Engineer: The target is a Clostridium homolog of OsmY, the osmotically induced protein of E. coli.

Target sequence: MAFSDSSIQSSIKSYIHDSMNDTADDINVSTHDGCVLLSGCVNVLAEKIKAEEISKKVEGVKKVENDITISMDGSSSDKQLTDLLNDNLRNCSRHESFVGVTGKVNGGSALLLGEVDSQDDKESAVREATKTFGITNVVDTIKVR

Starting minibinder: SSFDEDTQRFFRDYFKDREAFERYLDELLEQAKGASERFRRFIEEIAEGAREYYREYLGEESQ

Co-folded model of the target and the binder:
């Protein structure tokens, strides 16, 4: 017997719990014929992405559908979220790598413009945006020089 | 608006090559296809502004 849905589901729940601690309680996992559905509500986009990445690595998983929603708190404007995103880029530990990066938020989606010195810096800027409250999607147009 | 000073600076300083500029806009618009209609329109406004900016201030050759 290959991998049962019950076995796959239990493995995913265990790995999410081990990797995501208290966030794991907010994520629901169901599996049918090796197709995994993730649902629930998390605080930031990074948590939604991490749950999917964990699920894809479990043996027997054929595909992952990610219906996790991201909690939206209050009535933050696009300008407020733009300012928050850019403040986070300027104040993080890698801030010198992001001097040439500007973020813009519209409707919870973040656009990243600019240039960085390496692919790692580009990926790090995206990760910083996914950790920013209020962001539900990131469009990365950063160039590597 | 959508095509503010930071966006103008990006295009002014980076895209002196017409082919690179058009390739960048195509990639930007392609990525927007997966987004909400509101965000897609936002990106389209940026692209339109960038083309106008290129014609007036960066694209000295119109031939």
């Amino acid at each position: 017997m290959a991998f049962s849905d019950s076995s796959i589901q239990s493995s995913i729940k265990s790995y999410i719990h081990d990797s995501m601690n208290d966030t794991a309680d907010d994520i629901n996992v169901s599996t049918h014929d090796g197709c995994v559905l993730l649902s629930g509500c998390v605080n930031v986009l990074a948590e939604k992405i991490k749950a999917e990445e964990i699920s894809k690595k479990v043996e027997g998983v054929k595909k992952v559908e990610n219906d996790i929603t991201i909690s939206m708190d209050g009535s933050s404007s696009d300008k407020q979220l733009t300012d928050l995103l850019n403040d986070n880029l300027r104040n993080c530990s890698r801030h010198e790598s992001f001097v040439g990066v500007t973020g813009k938020v519209n409707g919870g989606s973040a656009l990243l413009l600019g240039e960085v010195d390496s692919q790692d810096d580009k990926e790090s800027a995206v990760r910083e945006a996914t950790k920013t409250f209020g962001i539900t999607n990131v469009v990365d147009t950063i160039k590597v020089r | 608006s959508s095509f503010d000073e930071d966006t103008q600076r990006f295009f002014r300083d980076y895209f002196k090559d017409r082919e690179a500029f058009e390739r960048y806009l195509d990639e930007l618009l392609e990525q927007a296809k997966g987004a909400s209609e509101r965000f897609r329109r936002f990106i389209e406004e940026i692209a339109e502004g960038a083309r106008e900016y290129y014609r007036e201030y960066l694209g000295e050759e119109s031939q």

All structures here are computer models, and every binding outcome is predicted from them rather than measured.

The first variant combines S2P and Y14A. The binder's Ser2 grazes the target's Lys104, while Tyr14, in helix 1, rests against the target's Glu115 and Lys143. What happens?

Analyst: It is predicted to bind more tightly and becomes the parent. Pro2 still only grazes Lys104, and Ala14 keeps contact with Lys143. The large ring seems unnecessary, though neither substitution can be credited separately.

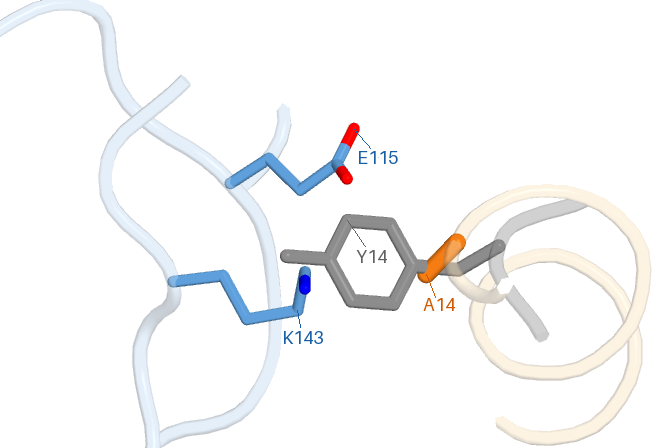
Y14A beside Glu115 and Lys143, with the old side chain gray, the new one orange and target residues blue. Throughout, dashed lines are the polar contacts of just the one model drawn; a bond that most other predictions lack is treated as absent in the text.

Engineer: Next come A14L and F39Y. Ala14 touches the target's Lys143, and Phe39, in helix 3, sits against its Asn106, Ser109, Leu111 and Val139.

Analyst: Predicted binding is far weaker, with no reliable placement of the binder. Either the bulkier leucine or the added hydroxyl could be responsible.

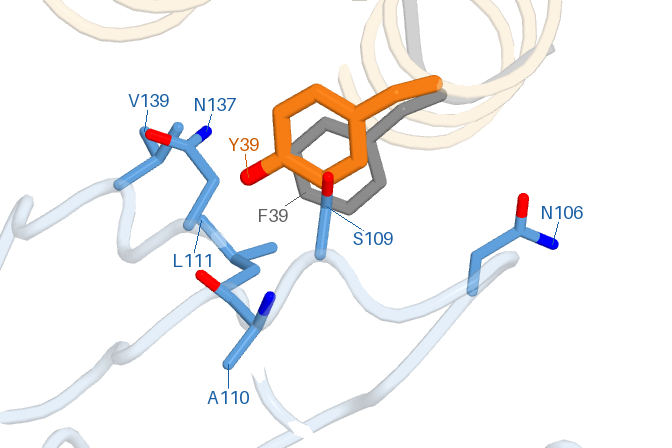
F39Y overlaid on the parent's pose, near target Asn106, Ser109, Leu111 and Val139.

Engineer: What about F42L? Phe42, also in helix 3, lies against the target's Lys104 and Asn106.

Analyst: That is predicted to destabilize the complex severely, leaving its arrangement uncertain. Leucine is still hydrophobic, but probably cannot cover these side chains as a flat ring does.

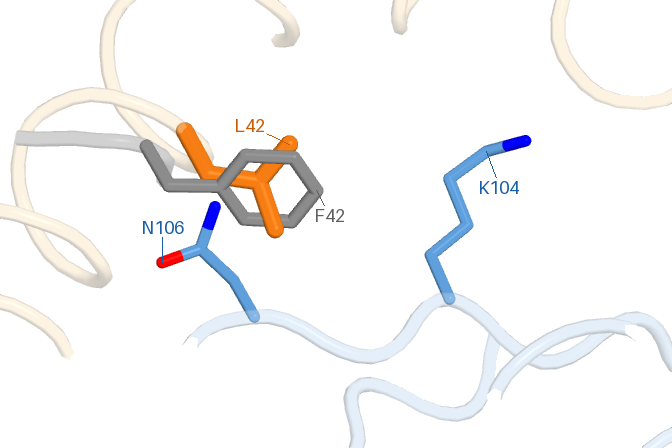
F42L beside target Lys104 and Asn106.

Engineer: And F42K, replacing the same ring on Lys104 and Asn106?

Analyst: This variant is also predicted to bind much more weakly, without a dependable pose. A positive charge near the target's Lys104 may hurt, but losing the ring is what both variants share.

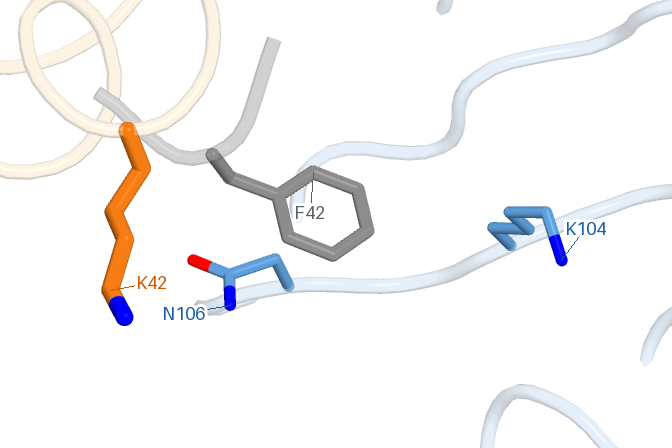
F42K overlaid on the parent's pose, beside target Lys104 and Asn106.

Engineer: F10Y alters a helix 1 residue that contacts the target's Gly114, Glu115 and Lys143. How does it fare?

Analyst: The models predict far weaker binding and cannot place the binder confidently. The ring may fit too closely to accommodate a hydroxyl, which is also costly to bury without a hydrogen-bond partner.

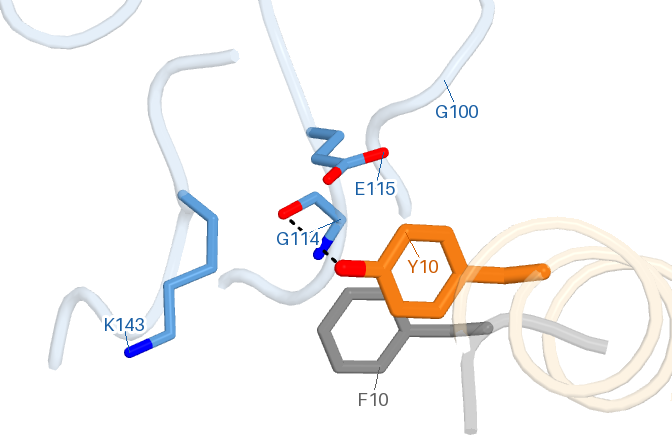
F10Y near target Gly114, Glu115 and Lys143.

Engineer: Now take F39Y alone, where phenylalanine meets the target's Asn106, Ser109, Leu111 and Val139.

Analyst: It is predicted to destabilize the complex greatly, and no convincing pose emerges. That partly hydrophobic patch apparently tolerates a polar tip poorly. F39Y could therefore explain the earlier result with A14L, leaving the leucine's effect unknown.

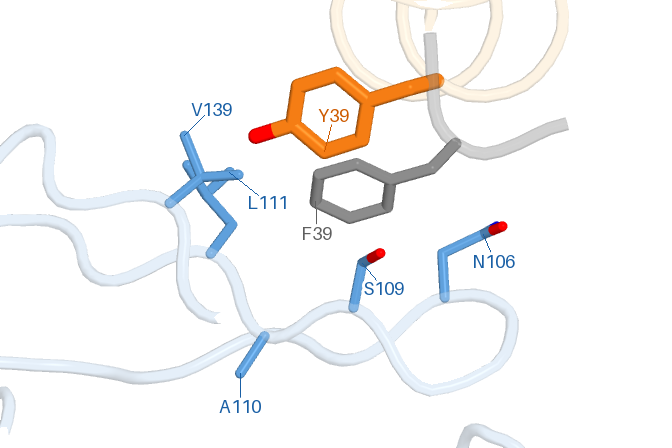
F39Y among target Asn106, Ser109, Leu111 and Val139.

Engineer: Y24P is in helix 2. Tyr24 hydrogen-bonds to the target's Thr141, including its backbone, and leans on Thr141 and Lys143.

Analyst: Predicted binding weakens sharply, and the docking becomes uncertain. Proline cannot supply those hydrogen bonds and may also distort the helix.

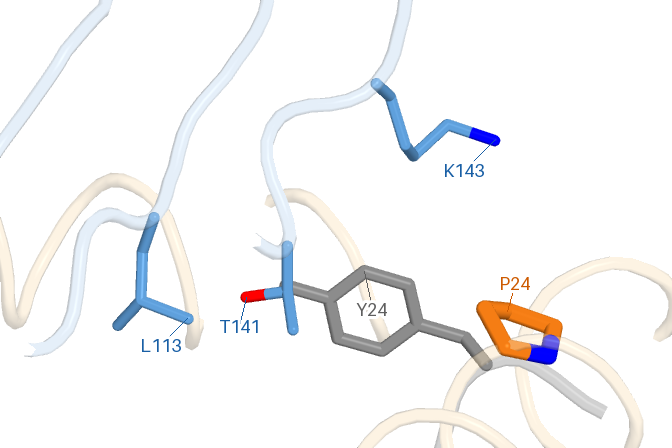
Y24P overlaid on the parent's pose, near target Leu113, Thr141 and Lys143.

Engineer: How about F39P with I46A? Phe39 covers the target patch around Leu111 and Val139, while Ile46 only brushes Lys104 and Leu111.

Analyst: The pair is predicted to bind far more weakly, with no trustworthy pose. Replacing a well-packed ring with proline inside helix 3 is the likelier cause, although Ala46 may contribute.

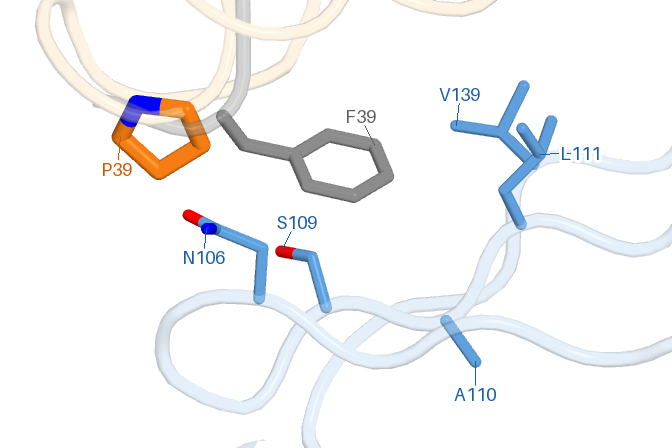
F39P overlaid on the parent's pose, near target Asn106, Ser109, Leu111 and Val139.

Engineer: Consider D6H, F10H and F15Q together. Asp6 skims the target's Thr102, Phe10 contacts Gly114, Glu115 and Lys143, and Phe15, in the loop after helix 1, also touches Lys143.

Analyst: They are predicted to destabilize the complex heavily, and its geometry is unresolved. Making two hydrophobic rings polar plausibly undermines the packing around Lys143, but the individual effects cannot be separated.

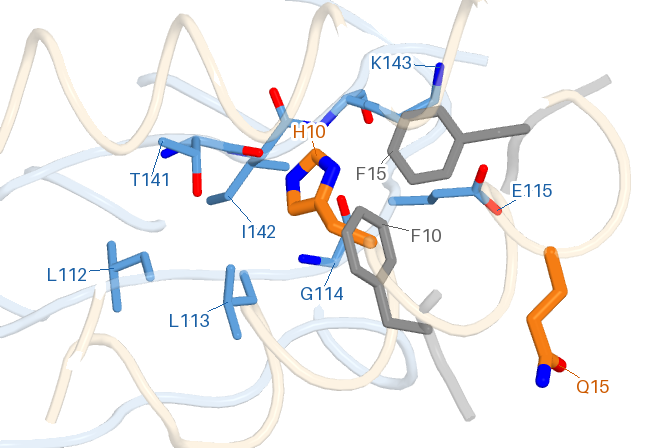
F10H and F15Q overlaid on the parent's pose, near target Gly114, Glu115 and Lys143.

Engineer: Another variant has F15M, Q31K and F39Y. Phe15 touches the target's Lys143. Gln31, in helix 2, contacts Val139 and hydrogen-bonds to the Asp140 backbone, and Phe39 sits on the Leu111 patch.

Analyst: It is predicted to bind much more weakly, again without a reliable pose. F39Y does that by itself, so we learn little about the other two.

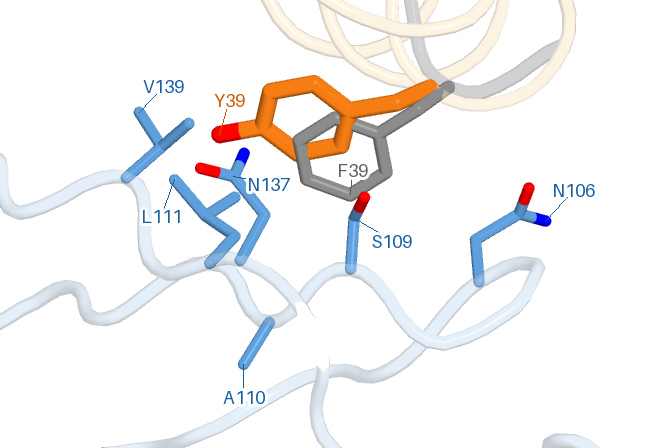
F39Y overlaid on the parent's pose, near target Asn106, Leu111, Asn137 and Val139.

Engineer: What does A32F do? Ala32, in helix 2, has no consistent contact with the target.

Analyst: Binding is predicted to be weaker. Phe32 reaches the target's Val139, and the binder's Asp6 gains a salt bridge to Arg90. However, Asp4 and Thr7 lose their salt bridge and hydrogen bond to the target's Lys104, and Thr7 leaves Leu113. The added bulk may shift how the binder sits, costing more than it gains.

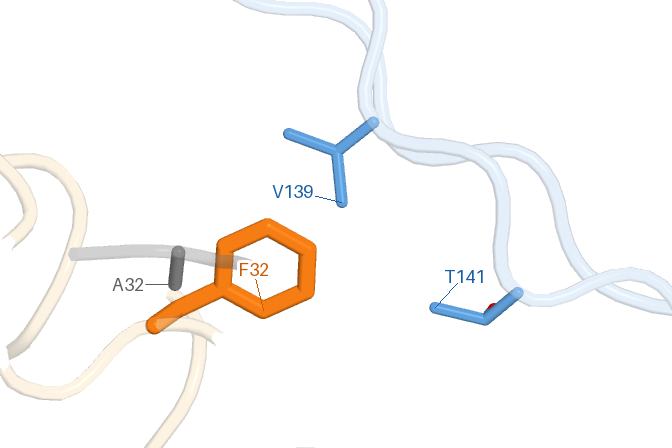
A32F near target Val139 and Thr141.

Engineer: Then there are Y24T, A32K and F39Y. Tyr24 hydrogen-bonds to the target's Thr141, Ala32 makes no lasting contact, and Phe39 lies against Leu111 and its neighbors.

Analyst: This combination is predicted to destabilize the complex severely, with the binder's position unclear. Threonine may be too short to replace Tyr24, but F39Y is enough to account for the result.

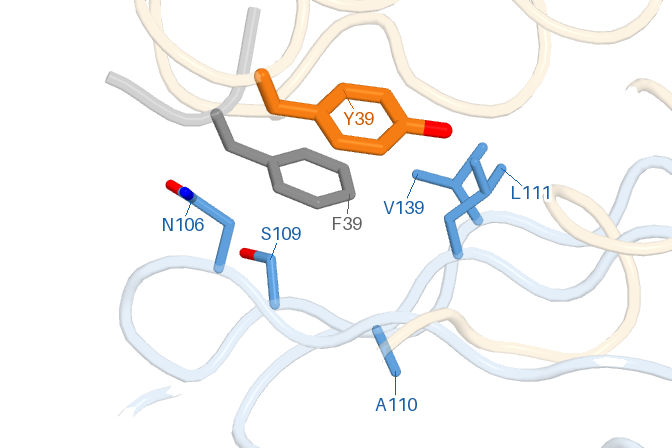
F39Y overlaid on the parent's pose, beside target Asn106, Ser109, Leu111 and Val139.

Engineer: And A20E? Ala20 is in helix 2 and does not steadily touch the target.

Analyst: That substitution is predicted to stabilize the complex, giving a new parent. Glu20 forms a salt bridge with the target's Lys143, and Ala14 gains a backbone hydrogen bond to the same residue. Phe10 and Ala14 lose packing against Lys143, and Thr7 against Leu113, but pairing the lysine's charge seems to outweigh that.

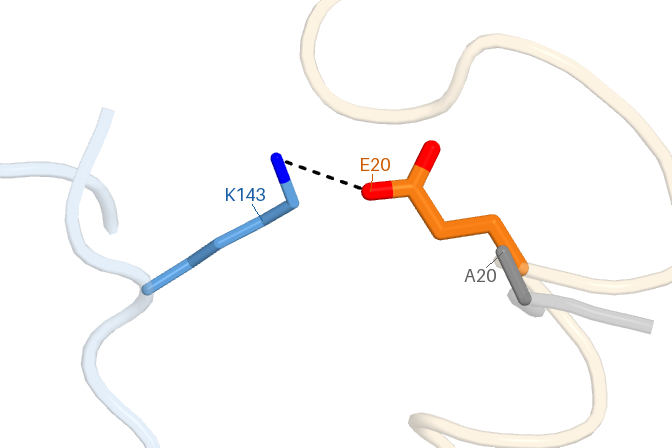
A20E beside target Lys143.

Engineer: R38K, F39N and F42P all fall in helix 3. Arg38 forms a salt bridge with the target's Asp78 and a hydrogen bond with Asn106. Phe39 covers the Leu111 patch, and Phe42 rests on Lys104 and Asn106.

Analyst: Far weaker binding is predicted, in a shifted pose. Lys38 has no steady partner, Asn39 hydrogen-bonds to the target's Asn137 and touches Val139, and Pro42 makes only glancing contacts. The binder's Asp4 ends up near the like-charged Asp83, and Thr7 loses its hydrogen bond to Lys104. Removing both rings probably unseats the helix.

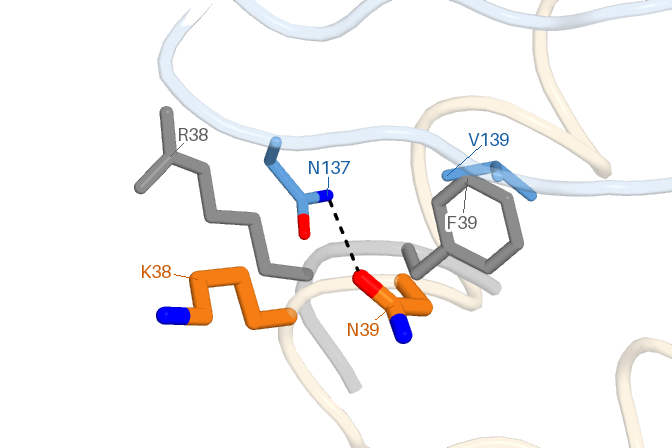
F39N and R38K near target Asn137 and Val139, with the parent overlaid on the variant's pose.

Engineer: What of D6R, Q31K and A35E? Asp6 skims the target's Thr102, and Gln31 contacts Val139 and the Asp140 backbone. Ala35, in the loop before helix 3, has no regular target contact.

Analyst: The variant is predicted to bind more tightly and takes over as parent. Arg6 packs against the target's Arg90 and hydrogen-bonds to the Val99 backbone. Lys31 preserves the glutamine's contacts, while Glu35 hydrogen-bonds to Asn137 and touches Val139. The binder's Leu28 and Ile43 also gain packing on Leu111. These additions apparently outweigh the like charges, Arg6 near Arg90 and Lys31 near the target's Lys122, though no single substitution can claim the gain.

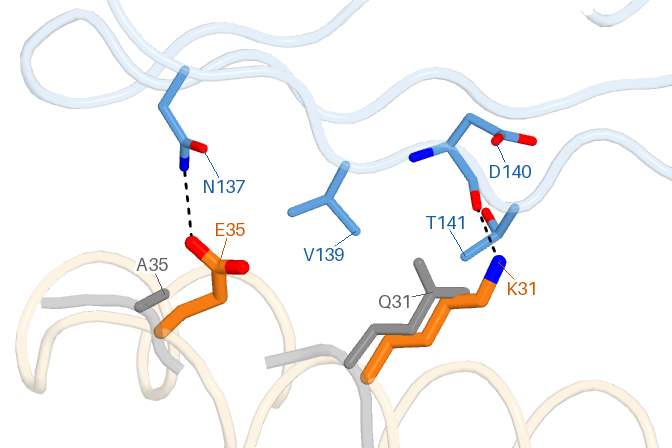
Q31K and A35E near target Asn137, Val139 and Asp140.

Engineer: I43Y changes a helix 3 residue that rests on the target's Leu111. What is the prediction?

Analyst: It is predicted to destabilize the complex greatly, leaving no credible pose. A compact hydrophobic side chain suits a leucine partner, and tyrosine is probably too large or polar for the space.

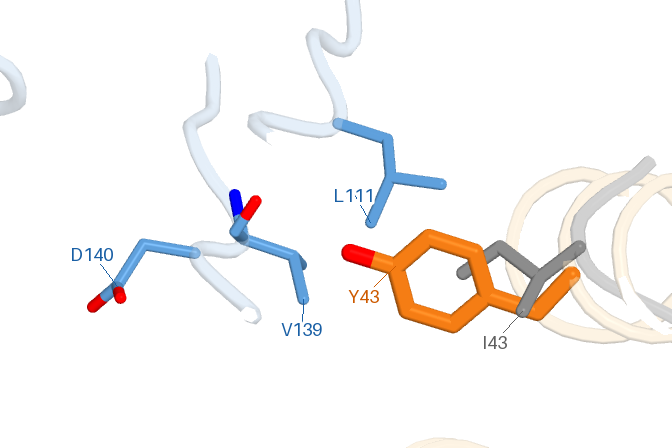
I43Y overlaid on the parent's pose, near target Leu111, Val139 and Asp140.

Engineer: How does R38S compare? Arg38 pairs with the target's Asp78, and both touches and hydrogen-bonds to Asn106.

Analyst: Predicted binding is about the same, so the parent stays. Ser38 keeps a hydrogen bond to Asn106, and Phe42 gains contact with the target's Val105. The lost salt bridge seems dispensable, perhaps because water competes for those charges.

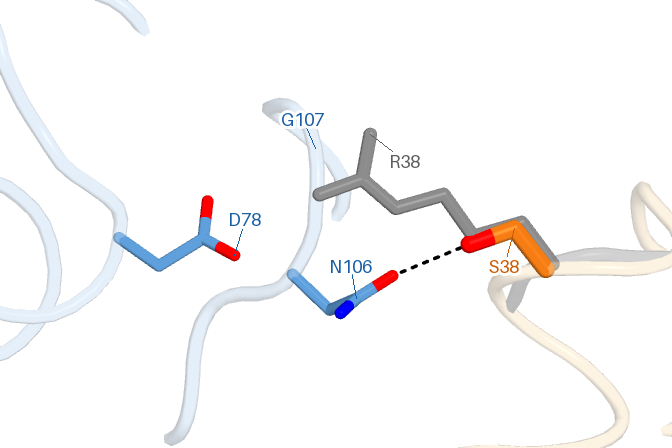
R38S near target Asp78, Asn106 and Gly107.

Engineer: Take A14S, I46V and G49E. Ala14 touches the target's Glu115 and makes a backbone hydrogen bond to Lys143. In helix 3, Ile46 brushes Lys104, Leu111 and Leu113, while Gly49 has no steady target contact.

Analyst: The complex is predicted to be about as stable as before, and the parent is retained. Ser14 hydrogen-bonds to Glu115 and keeps the bond to Lys143, Val46 settles against Leu111, and Glu49 finds no partner. Meanwhile, the binder's Thr7 loses Lys104 and Ile43 loses Leu111, so gains and losses may cancel.

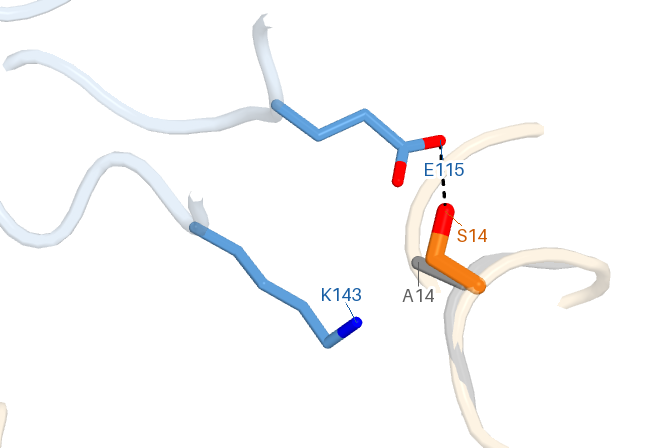
A14S beside target Glu115 and Lys143.

Engineer: Which design is best overall?

Analyst: The one carrying S2P, D6R, Y14A, A20E, Q31K and A35E. It has a confidently modeled interface and is predicted to bind far more tightly than the starting design.

Final sequence: SPFDERTQRFFRDAFKDREEFERYLDELLEKAKGESERFRRFIEEIAEGAREYYREYLGEESQ

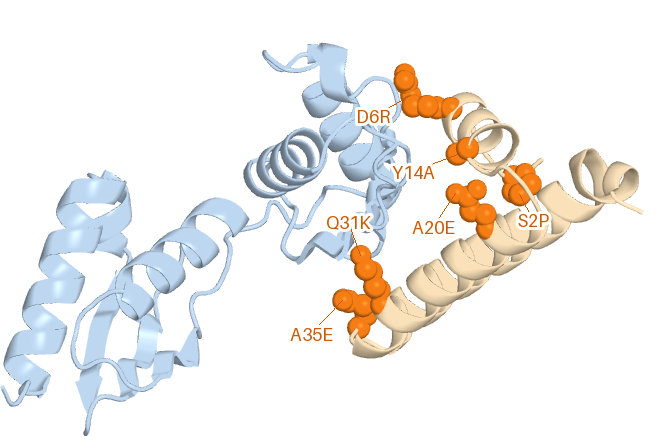
The final complex, with the target pale blue, the binder pale orange and side chains differing from the start as orange spheres.

Engineer: What does this target want from a binder?

Analyst: The predictions favor close packing across its strands: phenylalanine at binder position 39 over Leu111 and Val139, another at 42 against Lys104 and Asn106, and isoleucine at 43 on Leu111. They also favor Phe10 against the target's Gly114 and Glu115, and Tyr24 hydrogen-bonding to Thr141.

Around that core, they favor polar contacts. An acidic residue at binder position 20 pairs with the target's Lys143, and Asp4 and Thr7 engage Lys104. Arg6, Lys31 and Glu35 are supported only as a group. Position 14 can be small, and position 38 accepts arginine or serine, both of which hydrogen-bond to the target's Asn106.

The predictions argue against tyrosine at binder positions 10, 39 or 43, losing the ring at 42, a bulky ring at 32, and proline in place of the aromatic residues that carry the interface.